Substitutions in a nanobody modelled against a bdelloid rotifer glutaredoxin

The nanobody covered a surface of mitochondrial glutaredoxin-2 from Bdelloidea made up of strands, the loops beside them and the flanking helices. Charged and polar side chains lay there among a few hydrophobic ones. All structures and binding effects described here were computed, and none was measured.

Target sequence: MSSTGSDDKTNTDDLNTKIKQLIQDHKVIVFSKTYCPYCTKAKKVLGKYKIKDYKVIELDDMSDGDKYQDILGEMTNASTVPRVFINGECIGGGDDTERLEKKGELEKKLKQADALEN

Starting nanobody, numbered sequentially rather than by an antibody scheme: EVQLVESGGGLVQPGGSLRLSCAASGVTYSTNAMGWFRQAPGKGREFVATHMVTNIVERTNYADSVKGRFTISRDNAGNSVYLQMNSLRAEDTAVYYCLFTKLMTSGLEPSLDYWGQGTQVTVSS

This is the structural model for those sequences.
């Protein structure tokens, strides 16, 4: 009899690796839900910039989106959307993104990541 | 408190090489970025290179103007960062500043930047 616990752990490890790869492969990546106002806020703020290598993953469009959210919660100590990453650094959610923008800190992080078009 | 000391600057001919070092003390943050910025006379401070380590990824970035010529690296303990500058050009003349950035904890704590005092690199015939 196959152990459900073993299958769950293996599937979780595979997805963990996939999520780490997504974060590694993109200078800016947002894990989002299409209906979430905080996600819309984060995307609007980021949209003020011409960002090299910008990816949005809409978790509500995916059958395993809840699993993504759980794994992101373990990685970042917050399971809410959006989860915003610049150069692999989680900067938080939508309010955090807006706060960094208002302080001029968002542009600094994007420049230090070489994430802005020349 | 993080303190940074740059060294390795100097006068070099075009096409030459130079290696900058930045020694960090007071480093207590496992997730951080270290890197180099430069400031030429009459210009703003410009990004050169960074090496970043988080609990998720490790990443190196270069400005387009230095790609293929400059290489950033760290020592085994991560207390020093280096910039190997090859095929130097007159436009590389600048004061080079080391940067250490304490990275955010998923937005919960602010990031903090620590700057060195700079080391002069002059590329001249």
């Amino acid at each position: 009899m196959s152990s459900t616990g073993s299958d769950d752990k293996t599937n979780t490890d595979d997805l963990n690796t996939k999520i780490k790869q997504l974060i590694q492969d993109h200078k800016v990546i947002v894990f989002s839900k299409t209906y979430c106002p905080y996600c819309t806020k984060a995307k609007k703020v980021l949209g003020k910039y011409k960002i090299k290598d910008y990816k949005v993953i809409e978790l509500d469009d995916m059958s395993d989106g809840d699993k993504y959210q759980d794994i992101l919660g373990e990685m970042t100590n917050a399971s809410t959307v959006p989860r915003v990453f610049i150069n692999g650094e989680c900067i938080g959610g939508g309010d955090d993104t807006e706060r960094l923008e208002k302080k001029g800190e968002l542009e600094k992080k994007l420049k230090q990541a070489d994430a802005l078009e020349n | 408190e993080v303190q940074l000391v740059e060294s390795g600057g100097g006068l070099v001919q075009p096409g030459g090489s130079l290696r900058l070092s930045c020694a960090a003390s007071g480093v207590t943050y496992s997730t951080n970025a270290m890197g180099w910025f430069r400031q030429a006379p009459g210009k703003g401070r410009e990004f050169v290179a960074t090496h970043m380590v988080t609990n998720i990824v490790e990443r190196t970035n270069y400005a387009d103007s230095v790609k293929g010529r400059f290489t950033i690296s760290r020592d085994n303990a991560g207390n020093s960062v280096y910039l190997q500058m090859n095929s130097l050009r007159a436009e590389d003349t600048a004061v080079y500043y080391c940067l250490f950035t304490k990275l955010m904890t998923s937005g919960l704590e602010p990031s903090l930047d620590y700057w060195g005092q700079g080391t002069q690199v002059t590329v001249s015939s």

At the start, the binder's CDR2 lay against target residues Ile23, Gln24, Met75 and Asn87, while CDR3 reached Thr76, Glu89, Ile91 and Leu100. Each mutant was compared with its parent, the best design up to that point.

Per the model, T54N in CDR2 probably boosted affinity by a large margin. Thr54 had only brushed the target's Gly88 and Glu89, whereas Asn54 hydrogen-bonded to the Gly88 backbone. Its longer-reaching amide may explain the gain, which came although binder Ile56 left target Phe85 and binder Arg59 lost two backbone bonds to the target. This mutant became the parent.

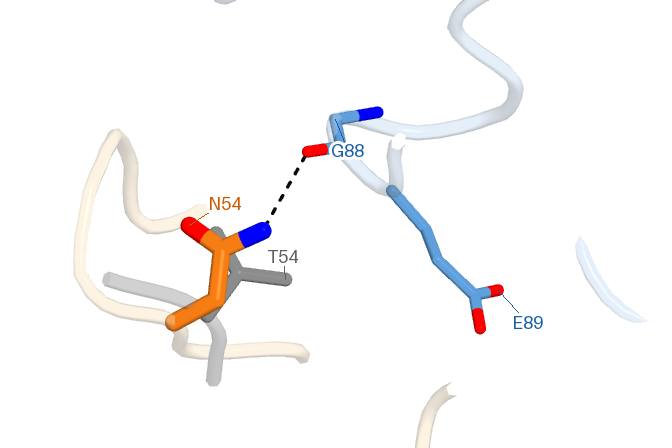
T54N beside target Gly88 and Glu89, with the old side chain gray, the new one orange and target residues blue. These views use one predicted model apiece and draw its polar contacts as dashes; the text counts only contacts that most of the models share.

There was reason to expect that R59T in CDR2 made binding much weaker. Arg59 had hydrogen-bonded to the target's Gln24 backbone and Asn87, and rested against Lys27 and Asn87. With threonine, no reliable complex emerged, perhaps because so short a side chain cannot span these partners.

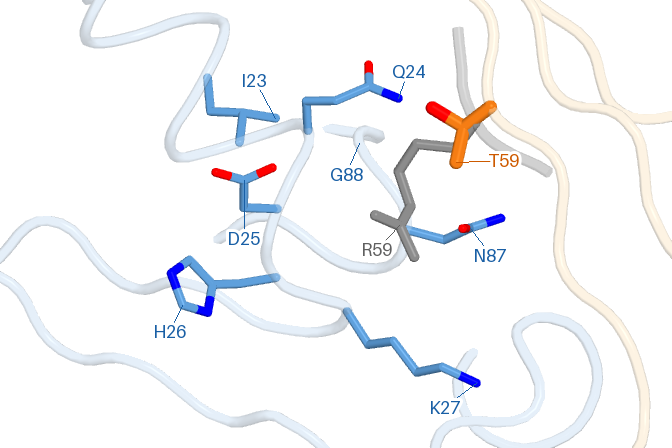
R59T laid onto the parent's pose, near target Gln24, Lys27 and Asn87.

The L99S mutant's predicted grip was looser than the parent's. Leu99, in CDR3, had grazed target Gln112, and serine made no lasting contact. Binder Met52 also came away from target Glu89, and binder Arg59 from Lys27. With so little direct contact at stake, the leucine may have served mainly to support the loop.

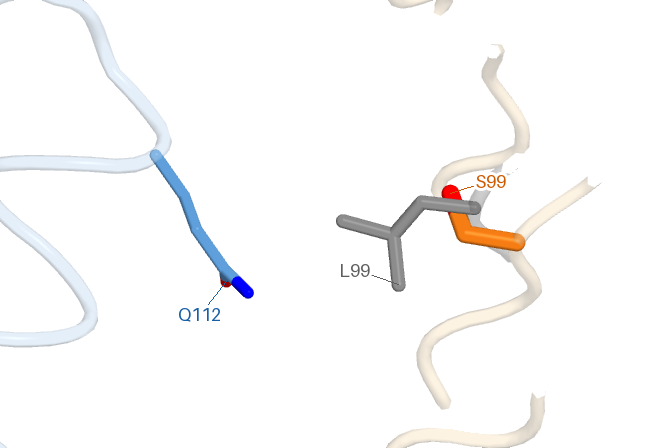
L99S beside target Gln112.

Mutant L103M, modelled against the target, showed a loss in affinity. Both side chains lay against target Glu89 from CDR3. Binder Gly107 gained a backbone hydrogen bond with target Cys90, but binder Met52 lost Asn87 and Glu89, and Arg59 lost Lys27. Branched leucine may have held the neighbouring loops in place better than flexible methionine.

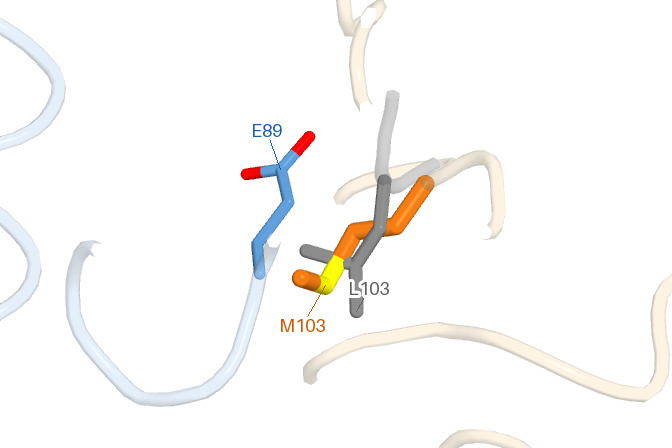
L103M beside target Glu89.

Introducing R59D sharply lowered predicted affinity. Arginine's contacts with target Gln24, Lys27 and Asn87 gave way to an uncertain binding position. Aspartate, like threonine, is short, and its carboxylate cannot donate a hydrogen bond to a backbone carbonyl.

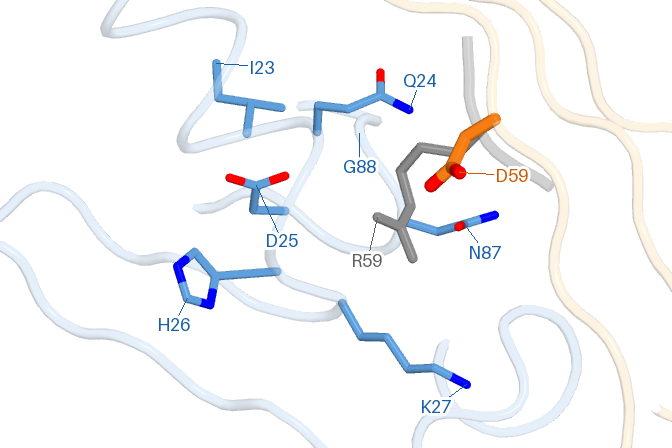
R59D overlaid on the parent's pose, near target Gln24, Lys27 and Asn87.

According to the model, G107I in CDR3 probably reduced affinity a great deal. Gly107 had sat lightly against target Cys90, Ile91, Gly92 and Asp96, yet isoleucine found no stable partner. Binder Ser106 lost its bond to target Thr76, and Met52 lost Asn87 and Glu89. The turn may need glycine's small size or backbone freedom.

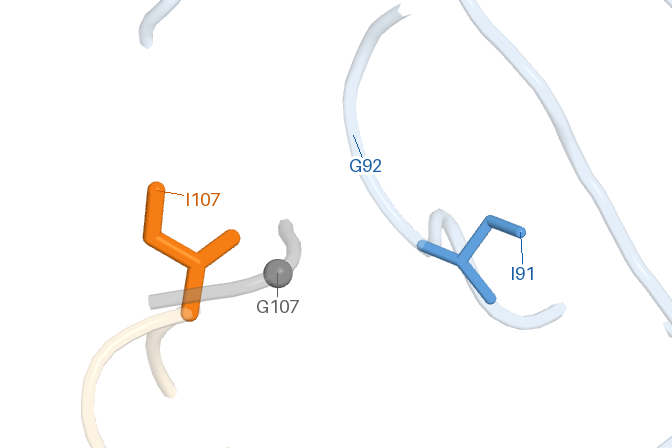
G107I beside target Ile91 and Gly92.

N54P was expected to make binding much weaker. Asn54 had bonded to the backbone of target Gly88, and the proline mutant could not be placed with confidence. Proline has no hydrogen to donate and restricts the backbone, so it may have both removed the bond and distorted CDR2.

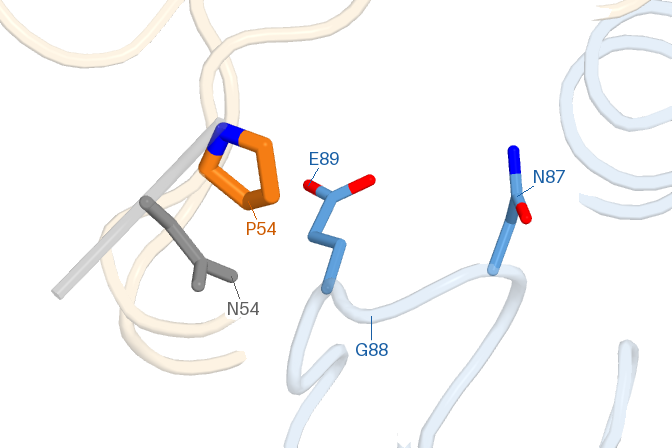
N54P near target Asn87, Gly88 and Glu89.

The L99A mutant's computed hold was far looser than the parent's. The light touch on target Gln112 disappeared, as did binder Ser106's bond to Thr76. Binder Ile56 regained target Phe85, and Arg59 regained bonds to the Ile23 and His26 backbones, without rescuing the result. Both small replacements suggested that leucine's bulk mattered, though the contacts did not explain why alanine fared worse than serine.

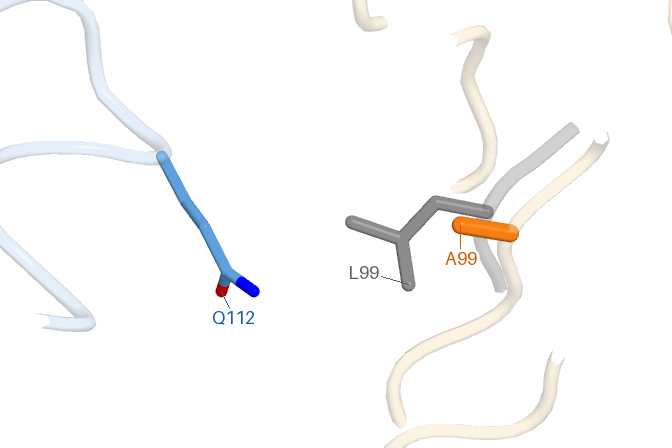
L99A beside target Gln112.

For R59E, the prediction was a large loss in affinity. No dependable pose replaced the one in which arginine held target Gln24, Lys27 and Asn87. Glutamate is longer than aspartate and might have paired with Lys27, but all three replacements pointed to a need for arginine's reach and hydrogen-bond donors.

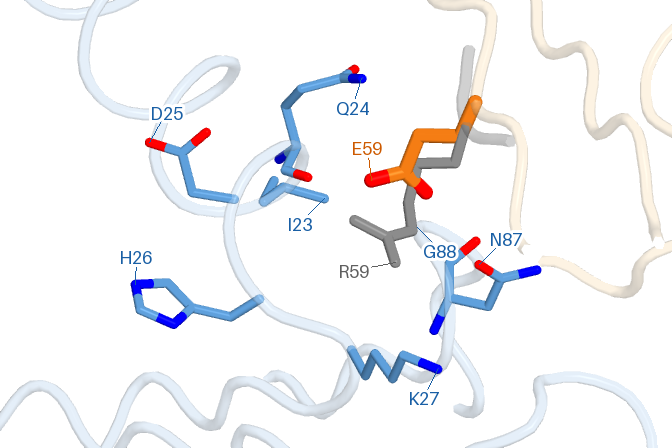
R59E placed on the parent's pose, near target Gln24, Lys27 and Asn87.

Putting D113L into CDR3 greatly lowered modelled affinity. Asp113 had formed a salt bridge with target Lys108 and a hydrogen bond with Gln112. Leucine can make neither, which probably explains why the mutant had no convincing position on the target.

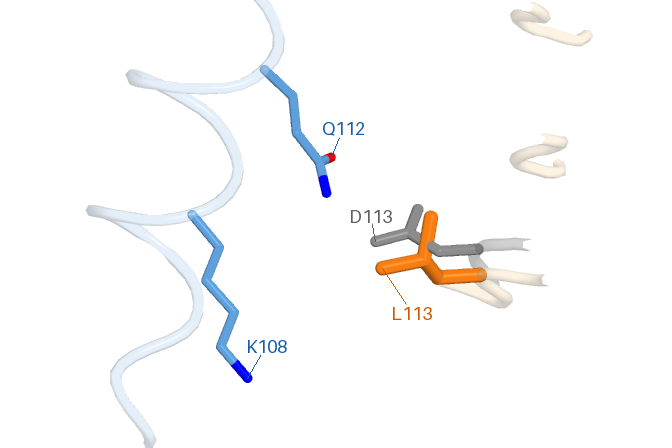
D113L beside target Lys108 and Gln112.

Per the model, I56L in CDR2 probably lowered affinity. Ile56 had rested on target Met75, and leucine touched both Met75 and Phe85, but binder Met52 lost Asn87 and Glu89. Moving the side chain's branch point may have shifted the loop, at a cost greater than the added contact was worth.

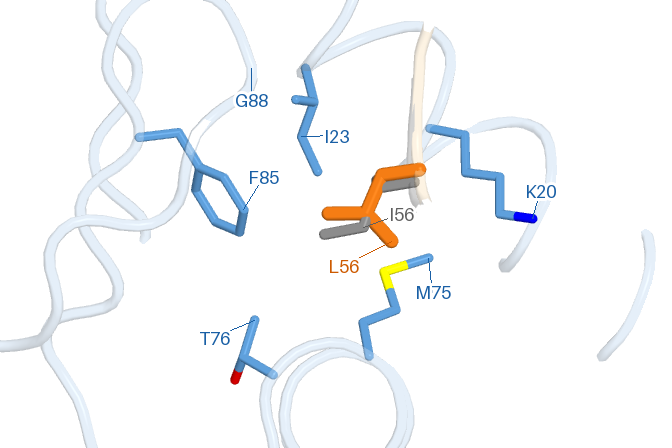
I56L near target Ile23, Met75 and Phe85.

There was reason to expect that T31N in CDR1 made binding stronger. Neither threonine nor asparagine kept any contact with the target, and binder Arg59 stopped resting on target Lys27. The contacts did not explain the gain. This mutant, carrying T54N/T31N, became the parent.

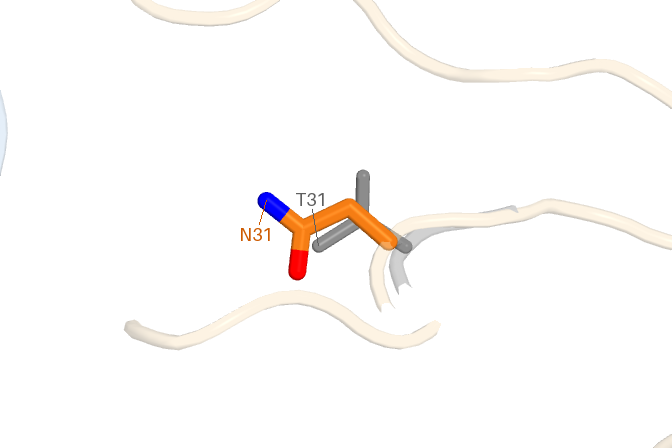
T31N, with no target residue close enough to be drawn.

The S106L mutant's predicted grip was much looser than before. Ser106, in CDR3, had nestled against target Thr76 and hydrogen-bonded to its backbone, whereas leucine only skimmed Cys90. The site appeared to suit a small hydroxyl group better than a bulky hydrocarbon.

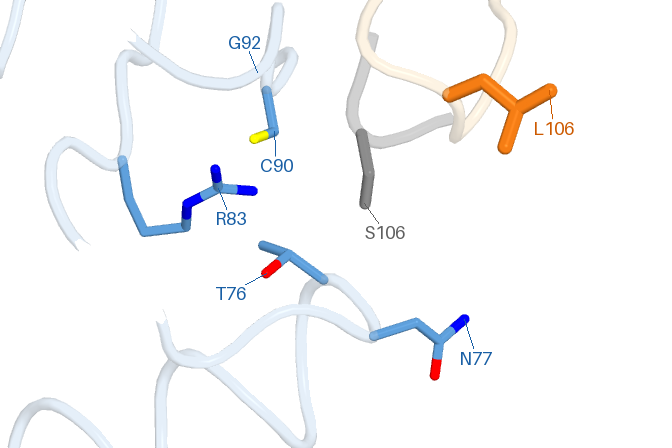
S106L near target Thr76, Asn77 and Cys90.

Mutant E58W, in CDR2, showed a computed loss in affinity. Glu58 had bonded to target Gln24 through its own backbone, and Trp58 hardly met that residue. Tryptophan has the same backbone atoms, so its large ring may have nudged them out of position.

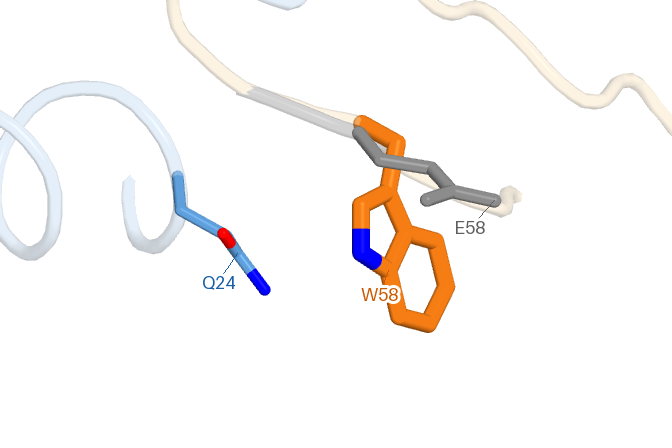
E58W beside target Gln24.

Introducing D113R cut predicted affinity steeply. Aspartate had paired with target Lys108 and Gln112, and the arginine mutant yielded no trustworthy complex. A positive charge facing lysine would be repelled, but neutral leucine had also fared badly, so loss of the carboxylate was the likely common cause.

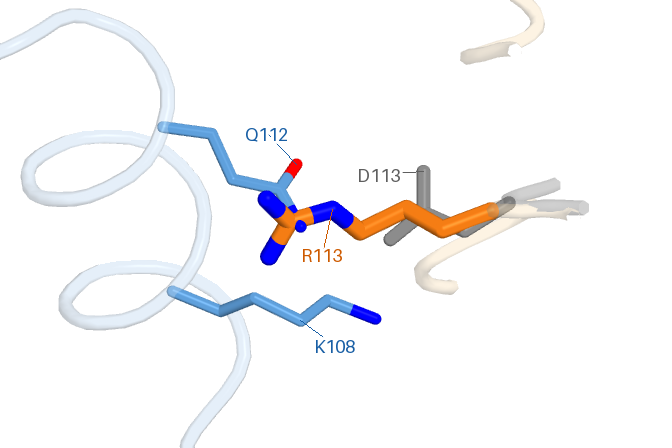
D113R laid onto the parent's pose, beside target Lys108 and Gln112.

The model indicated that M104R in CDR3 probably lowered affinity severely. Met104 had bonded through its backbone to target Glu89 and fitted among Glu89, Ile91, Leu100 and Lys109. With arginine, the binder's placement became unreliable. Burying a charge against isoleucine and leucine, close to a lysine, was probably too costly even with Glu89 nearby.

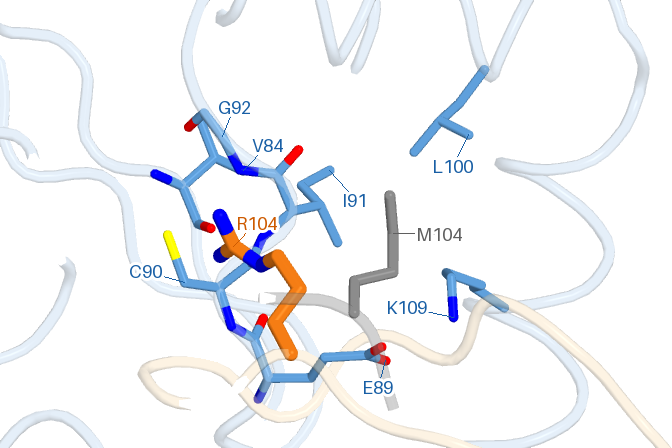
M104R overlaid on the parent's pose, near target Glu89, Ile91, Leu100 and Lys109.

I56N was expected to weaken binding greatly. In this parent Ile56 lay against target Met75 and Phe85, and with asparagine no clear binding arrangement was found. A polar amide suits that hydrophobic patch poorly. Together with the milder loss for leucine, this suggested that hydrophobicity mattered most and shape came second.

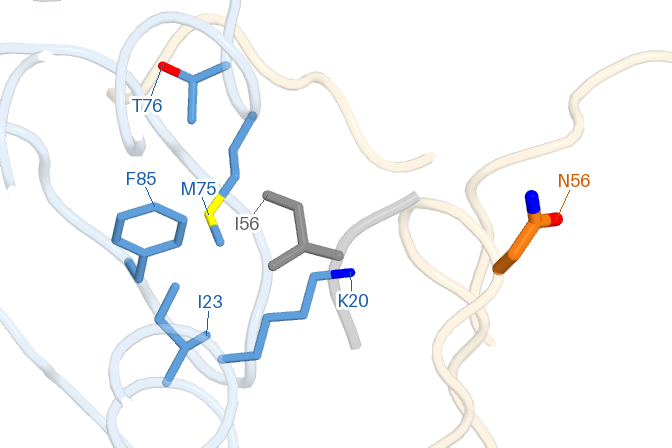
I56N placed on the parent's pose, near target Ile23, Met75 and Phe85.

The best design overall was T54N/T31N. It was predicted to bind far better than the starting nanobody, with moderate confidence in the modelled interface.

Final sequence: EVQLVESGGGLVQPGGSLRLSCAASGVTYSNNAMGWFRQAPGKGREFVATHMVNNIVERTNYADSVKGRFTISRDNAGNSVYLQMNSLRAEDTAVYYCLFTKLMTSGLEPSLDYWGQGTQVTVSS

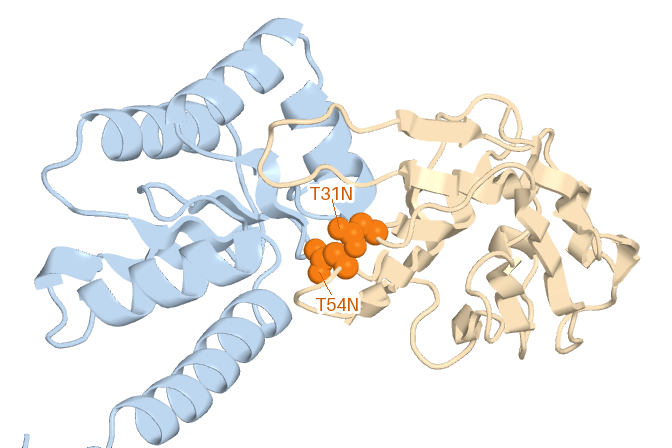
The whole final complex, with the target pale blue, the binder pale orange and the side chains changed by T54N/T31N as orange spheres.

For this target, the predictions favored hydrogen bonds to exposed backbone, supported by well-fitted hydrophobic side chains. In the binder's CDR2, that meant Asn54 for target Gly88, the long donor Arg59 for Gln24 and Asn87, Ile56 on Met75 and Phe85, and Glu58 with its backbone at Gln24. In CDR3, it meant Met104 against target Ile91 and Leu100, the small hydroxyl of Ser106 at Thr76, and acidic Asp113 facing Lys108 and Gln112. Binder Leu99, Leu103 and Gly107 were best left alone, and Asn31 was preferred for no evident structural reason.

The predictions argued against short or acidic residues at binder position 59, proline at 54, a polar group at 56, a positive charge at 104 and removal of the acid at 113. They also disfavored added bulk at 58, 106 and 107 and a smaller side chain at 99. Even conservative swaps at 56 and 103, each of which added a contact, lowered predicted affinity while contacts elsewhere slipped away.